Q: A tyrosine on one of the target's strands lies within reach of both a strand and a helix of the binder. What are the two proteins?

A: The target is an NAD(P)H-dependent oxidoreductase from Gemella, possibly just one domain of it, and its partner is a 71-residue minibinder. All structures and binding outcomes here are computed predictions, with no experiment behind them.

Q: These are the sequences, then.

Target: MRQKELLEQWKSAEVVFIYMPLHNFNVVSKFKDYIDNIMIVNETFKCEVESLIGLDDSNKQITFIITSGGEFDKHIQYTNLDFAVQYVRGVFSILGIDKVKVIRVEGLDLAFNNKEKIVEKGISDLKEWIDEFSSRNK

Starting binder: KINFILFGRSLKSYDSDLKNEKDELEKFIKKQEKYFDEIDDDDEDKKDILLAGIKILRIIVENYDKIDDDN

How do they fit together?

A: The binder's first strand pairs with the target's backbone from Glu14 to Tyr19, that same tyrosine. Its second strand lies near target Lys30 and Tyr34, and its second helix runs along the target helix spanning Lys115 to Asp131. Each candidate is compared with the reference, the best design so far.

Q: Is a candidate with Arg9→Tyr, Leu18→Tyr, Ile49→Leu and Ile56→Leu predicted to bind more tightly than the starting design?

A: No, about as tightly, so the reference stays. Binder position 9 keeps target Pro21 but loses its hydrogen bond to His23. The new Tyr18 trades target Gln9 for Leu6, Leu49 settles against target Thr67, Ser68 and Leu108, and Leu56 exchanges target Gly122 and Ile123 for Leu126. Gains and losses may cancel.

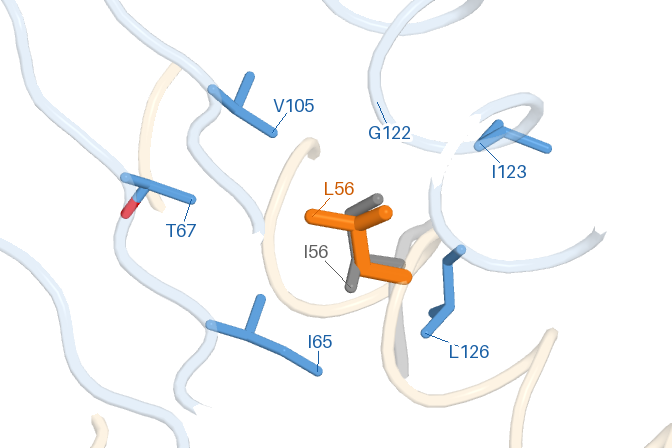
Binder Ile56→Leu near target Ile65, Val105 and Leu126, with the old side chain gray, the new one orange and target residues blue. The close-ups each come from a single predicted structure, whose polar contacts are dashed; the text counts only contacts that most of the models share.

Q: Do Ser16→Arg, Ile49→Leu, Lys55→His and Lys66→His weaken predicted binding?

A: Yes, greatly, and they are dropped. Binder His66 loses the lysine's salt bridge to target Asp131 and its packing on Ile130, while Arg16 finds no stable partner. Binder Leu49 packs near target Ser68, and His55 still meets Val119. The lost salt bridge is a plausible cause, but it isn't isolated.

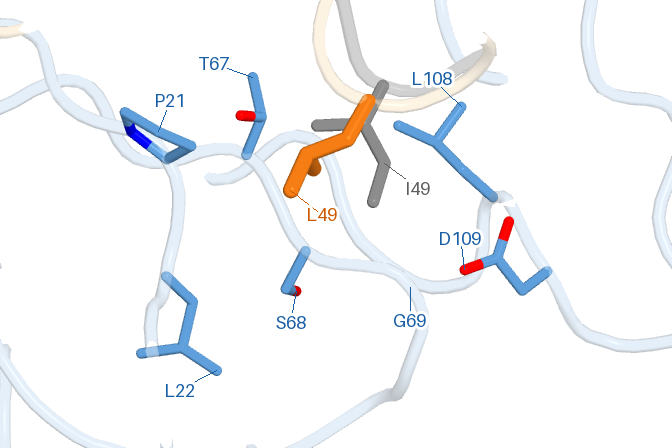
Binder Ile49→Leu near target Pro21, Thr67 and Ser68.

Q: What do Asn3→Gln and Ile5→Leu do to predicted affinity?

A: They leave it much the same and aren't kept. Binder position 3 swaps a hydrogen bond to the backbone of target Gln9 for one to Tyr34. Like the isoleucine, Leu5 rests on target Val16, Ile18 and Tyr34, and the strand pairing survives.

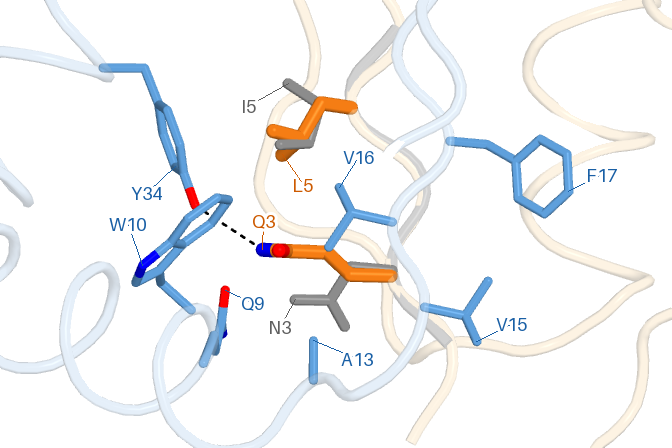
Binder Asn3→Gln and Ile5→Leu near target Gln9, Val16 and Tyr34.

Q: State whether Leu6→Ala with Glu44→Lys is favourable or unfavourable for binding.

A: Neither; it looks neutral in the prediction, so the reference stands. Binder position 6 only grazes target Tyr19 either way. Reversing the charge at 44 removes a salt bridge to target Lys115, which suggests that pairing is dispensable.

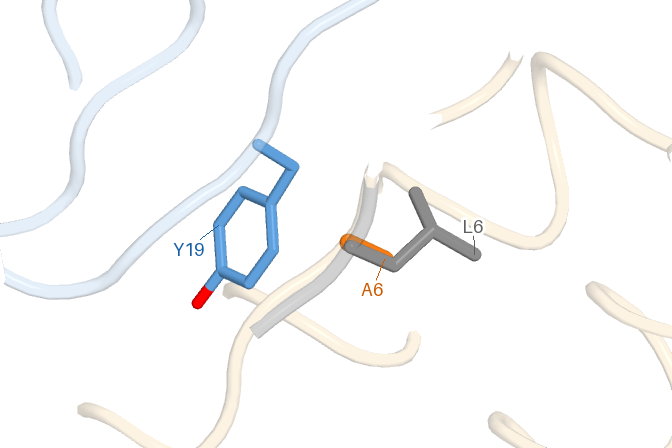
Binder Leu6→Ala beside target Tyr19.

Q: True or false: Lys1→Gly, Asn3→Gln, Ser16→Leu and Asp70→Ser would boost predicted affinity.

A: True, and this becomes the reference. Binder Leu16 packs on target Tyr34, where serine offered little to the interface. Gly1 gives up target Ser12 but adds a backbone hydrogen bond to Glu14, and Gln3 keeps the strand pairing while shedding the asparagine's other contacts. Ser70, unlike the aspartate, reaches target Phe133 and Ser134, and binder Asp15 gains a salt bridge to target Lys30. Added hydrophobic burial may help, but no single mutation can take the credit.

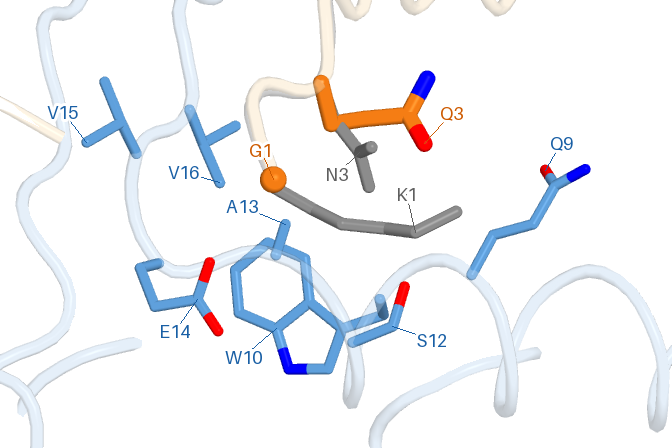
Binder Asn3→Gln and Lys1→Gly near target Gln9, Glu14 and Val15.

Q: Is Ile59→Val something I'd regret ordering, binding-wise?

A: Not really; predicted binding is unchanged, and the reference keeps isoleucine. The shorter valine still reaches target Ile123, Leu126 and Lys127, so the extra carbon seems unnecessary.

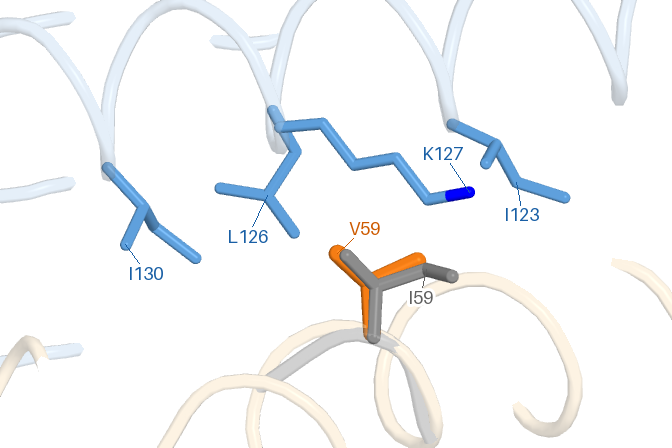
Binder Ile59→Val against target Ile123, Leu126 and Lys127.

Q: Is the candidate with Leu6→Asp and Ala52→Gly expected to bind more tightly than the reference?

A: No, far less tightly, and it is discarded. Binder Asp6 presses on target Tyr19, which leucine only brushed, and position 52 loses its faint contacts around target Val105 and Leu108. Binder Ile5 also leaves target Trp10 and Ile18. Burying a charge is costly and glycine destabilizes helices, so either could disturb the fit.

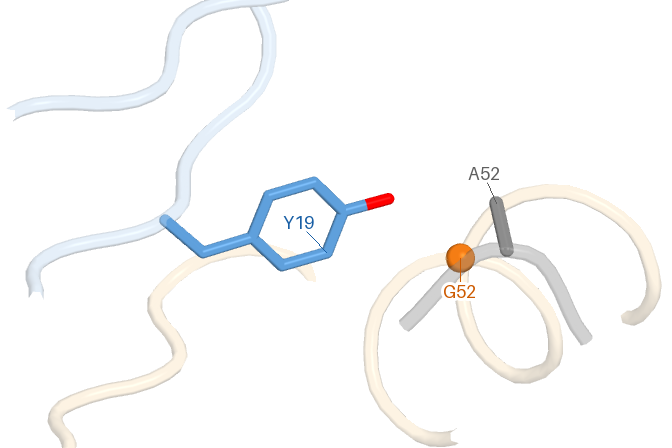
Binder Ala52→Gly near target Tyr19, with the old binder laid onto the new pose.

Q: Do Phe7→Ile and Ile56→Leu weaken binding in the model?

A: No, they strengthen it, and both enter the reference. Binder Ile7 keeps target Met20 and Val28, gives up Lys30 and Phe31, and adds Pro21, while binder Ile5 picks up Phe31. Leu56 adds target Val105 to its contacts with Ile65, Gly122, Ile123 and Leu126. A compact, strand-favouring residue at 7 may leave its neighbour more room, though the mutations aren't separated here.

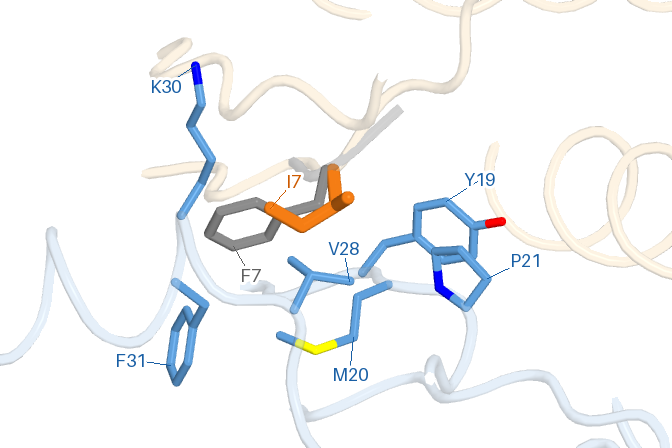
Binder Phe7→Ile among target Met20, Pro21, Val28 and Phe31.

Q: What does Asp45→Glu do to computed affinity?

A: It leaves it alone, so Asp45 stays. Both acids sit against target Asp109, and lengthening the side chain doesn't remove that meeting of like charges.

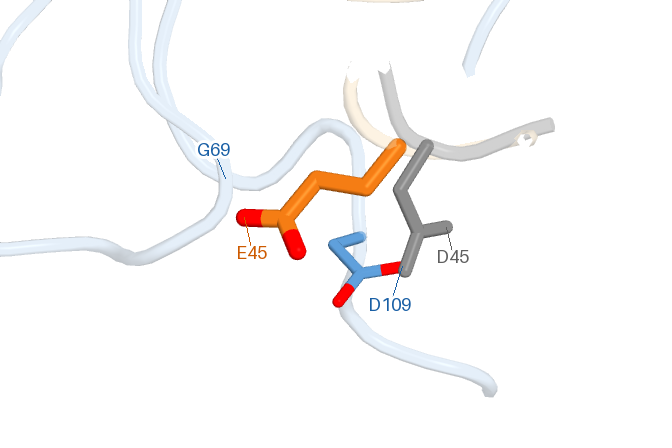
Binder Asp45→Glu near target Gly69 and Asp109.

Q: Is Gln3→Ser with Leu18→Phe favourable or unfavourable for predicted binding?

A: Unfavourable, and it is set aside. Binder Ser3 keeps the backbone pairing but loses the contacts glutamine makes in this comparison with target Gln9 and Val16. Phe18 stays on target Tyr34 and trades Met1 for Gln9. The binder's Ile7 also leaves target Pro21, and its Asp15 leaves Lys30. Serine may be too short, though phenylalanine could share the blame.

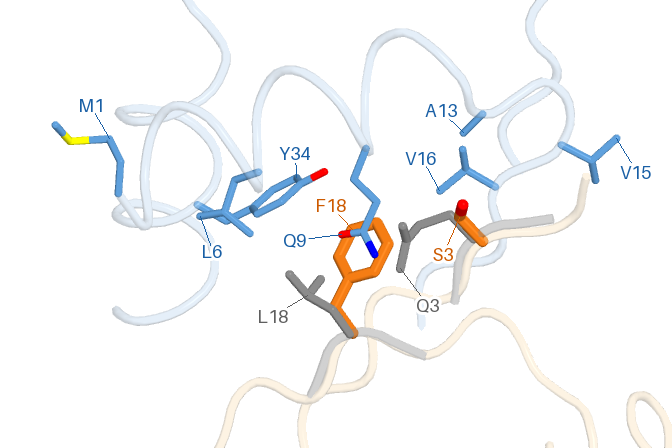
Binder Gln3→Ser and Leu18→Phe near target Gln9, Val16 and Tyr34.

Q: True or false: restoring two original residues, with Gly1→Lys and Ile7→Phe, would raise predicted affinity.

A: False; it goes down, and the reference holds. Binder Lys1 pairs through its backbone as glycine does. Phe7 gives up target Pro21 and reclaims Lys30 and Phe31, while binder Ile5 loses Phe31. That fits the idea of the ring crowding its neighbour, without clearing the lysine.

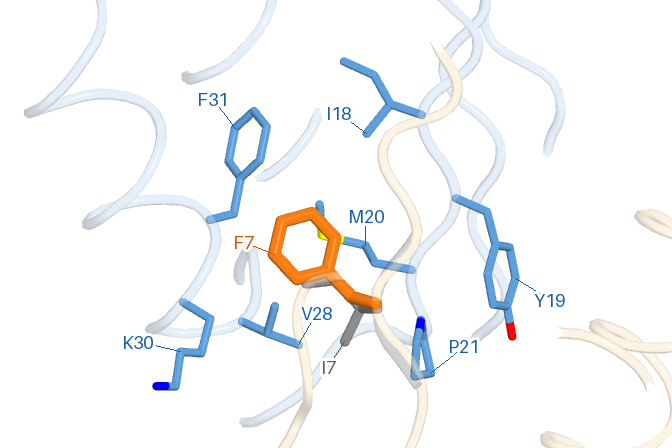
Binder Ile7→Phe among target Met20, Val28, Lys30 and Phe31.

Q: Would I regret ordering Arg9→Gln?

A: No, it improves predicted binding and becomes the reference. The gain belongs to this mutation alone, yet the contacts don't explain it. By now binder Arg9 has no lasting target contact, and glutamine only skims target Pro21.

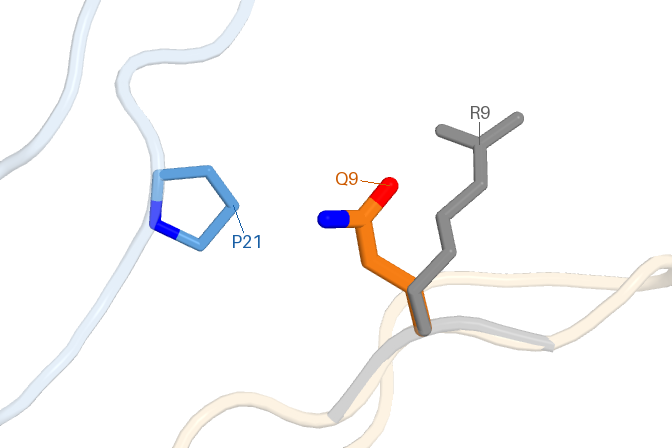
Binder Arg9→Gln beside target Pro21.

Q: Does the candidate with Gln3→Leu and Ile7→Phe bind more tightly in the prediction?

A: No, much less tightly, so neither is kept. Binder Leu3 touches more than glutamine does, adding target Gln9, Trp10 and Ala13. But Phe7 again moves onto target Lys30 and Phe31, as binder Ile5 loses Phe31 and binder Asp15 and Leu16 lose Lys30. Phe7 is common to both setbacks involving this position, which makes it a likely contributor.

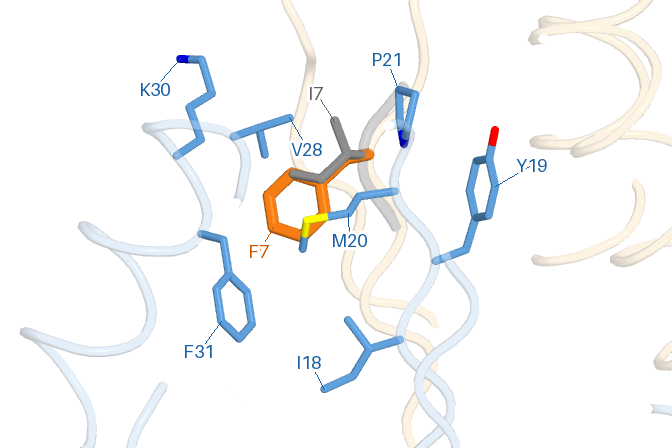
Binder Ile7→Phe near target Pro21, Lys30 and Phe31.

Q: Is Asp45→Pro expected to weaken binding?

A: No, binding looks unaffected, and the reference is unchanged. Proline still touches target Asp109, without the aspartate's negative charge. Relieving that repulsion brings no net gain, so it may cost little to begin with.

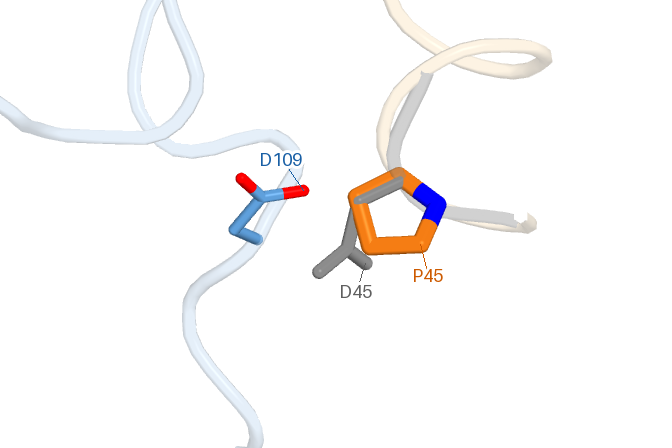
Binder Asp45→Pro beside target Asp109.

Q: What happens to predicted affinity with Ile59→Glu and Asn71→Ser?

A: It stays about level, and they aren't adopted. Binder Glu59 meets the same target residues as isoleucine, Ile123, Leu126 and Lys127, while Ser71 gives the last residue a contact with target Val15. Position 59 may be exposed enough to accept a charge.

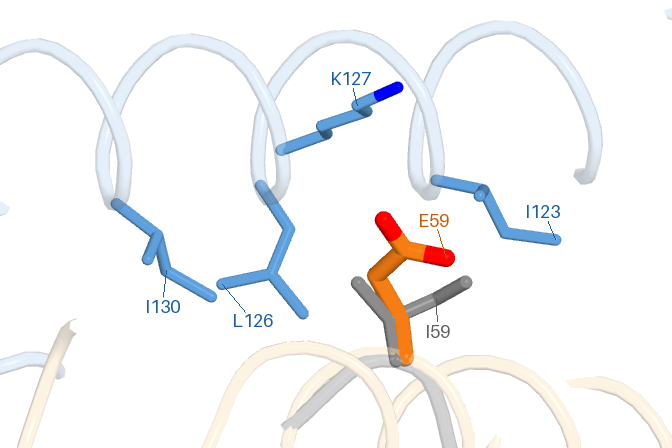
Binder Ile59→Glu against target Ile123, Leu126 and Lys127.

Q: State whether Tyr14→Phe with Asp15→Pro is predicted to be favourable or unfavourable.

A: Unfavourable, so the reference remains. Binder Phe14 keeps target His23 but loses Pro21 and Val28, and Pro15 cannot make the aspartate's salt bridge to target Lys30. Proline also lacks a backbone NH and may distort the binder's second strand, although the two effects can't be separated.

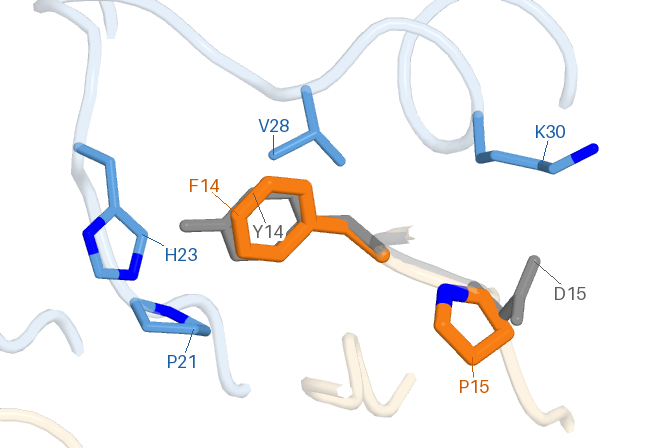
Binder Tyr14→Phe and Asp15→Pro near target Pro21, His23, Val28 and Lys30.

Q: True or false: Gln9→Phe would boost affinity in the model.

A: False; it falls sharply, and Gln9 stays. Where glutamine skims target Pro21, binder Phe9 takes over position 7's role, pairing with target Tyr19 and packing on Met20, Val28, Lys30 and Phe31. Binder Ile5 now pairs with target Val15, and Gly1 comes unpaired. The strand appears to slip by two residues, perhaps drawn by the ring toward that hydrophobic patch. The earlier Tyr9 shows no such slip, but in that candidate Phe7 already fills the patch.

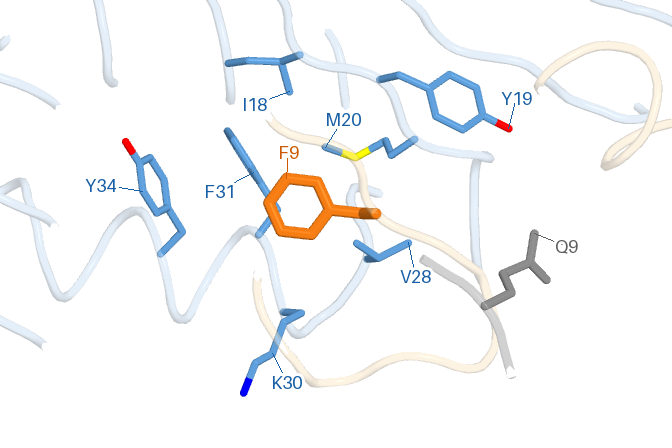
Binder Gln9→Phe among target Met20, Val28, Lys30 and Phe31, with the old binder laid onto the new pose.

Q: Are Gly1→Lys, Leu18→Phe, Ala52→Phe and Ile60→Thr something I'd regret ordering?

A: Probably; predicted binding gets far worse, and they are dropped. Binder Lys1 keeps glycine's backbone bonds, and Phe18 adds target Leu6 to Tyr34. Phe52 packs on target Val119, putting a large ring where alanine has only light contacts. Thr60 leaves target Phe17 to hydrogen-bond with Tyr19. Crowding at 52 and lost hydrophobic packing at 60 are plausible causes, neither shown alone.

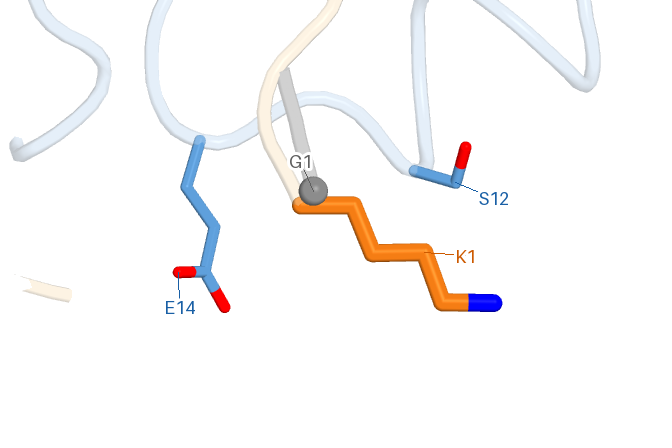
Binder Gly1→Lys near target Ser12 and Glu14.

Q: Which design comes out best overall?

A: The reference established by Arg9→Gln, which also carries Lys1→Gly, Asn3→Gln, Phe7→Ile, Ser16→Leu, Ile56→Leu and Asp70→Ser. It is predicted to bind far better than the start, with a confidently modelled interface.

Final binder: GIQFILIGQSLKSYDLDLKNEKDELEKFIKKQEKYFDEIDDDDEDKKDILLAGIKLLRIIVENYDKIDDSN

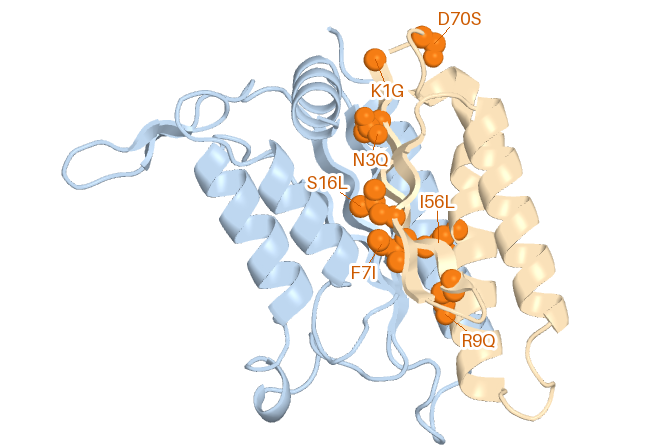
The whole final complex, with the target pale blue, the binder pale orange and side chains that differ from the start as orange spheres.

Q: What does this target want from a binder?

A: The predictions favor a strand paired in register with target Glu14 to Tyr19 through binder positions 1, 3, 5 and 7. The best arrangement has glycine at 1, glutamine at 3, and branched hydrophobic residues at 5 and 7 covering target Val16, Ile18, Met20, Val28 and Phe31. Glutamine is preferred at 9. On the second strand, binder Tyr14 covers target Pro21 and His23, Asp15 pairs with target Lys30, and leucines at 16 and 18 rest on target Tyr34.

Along the helix, they favor binder Leu56 in the hydrophobic patch around target Ile65, Val105 and Leu126, hydrophobic residues at 60 and 67 against target Phe17, and Lys66 opposite target Asp131. Binder positions 44, 45 and 59 look tolerant.

The clearest thing to avoid is phenylalanine at binder position 9. With less certainty, since they come in combinations, the predictions also disfavor phenylalanine at 7 or 18, serine or leucine at 3, aspartate at 6, proline at 15, and either glycine or a large ring in place of Ala52.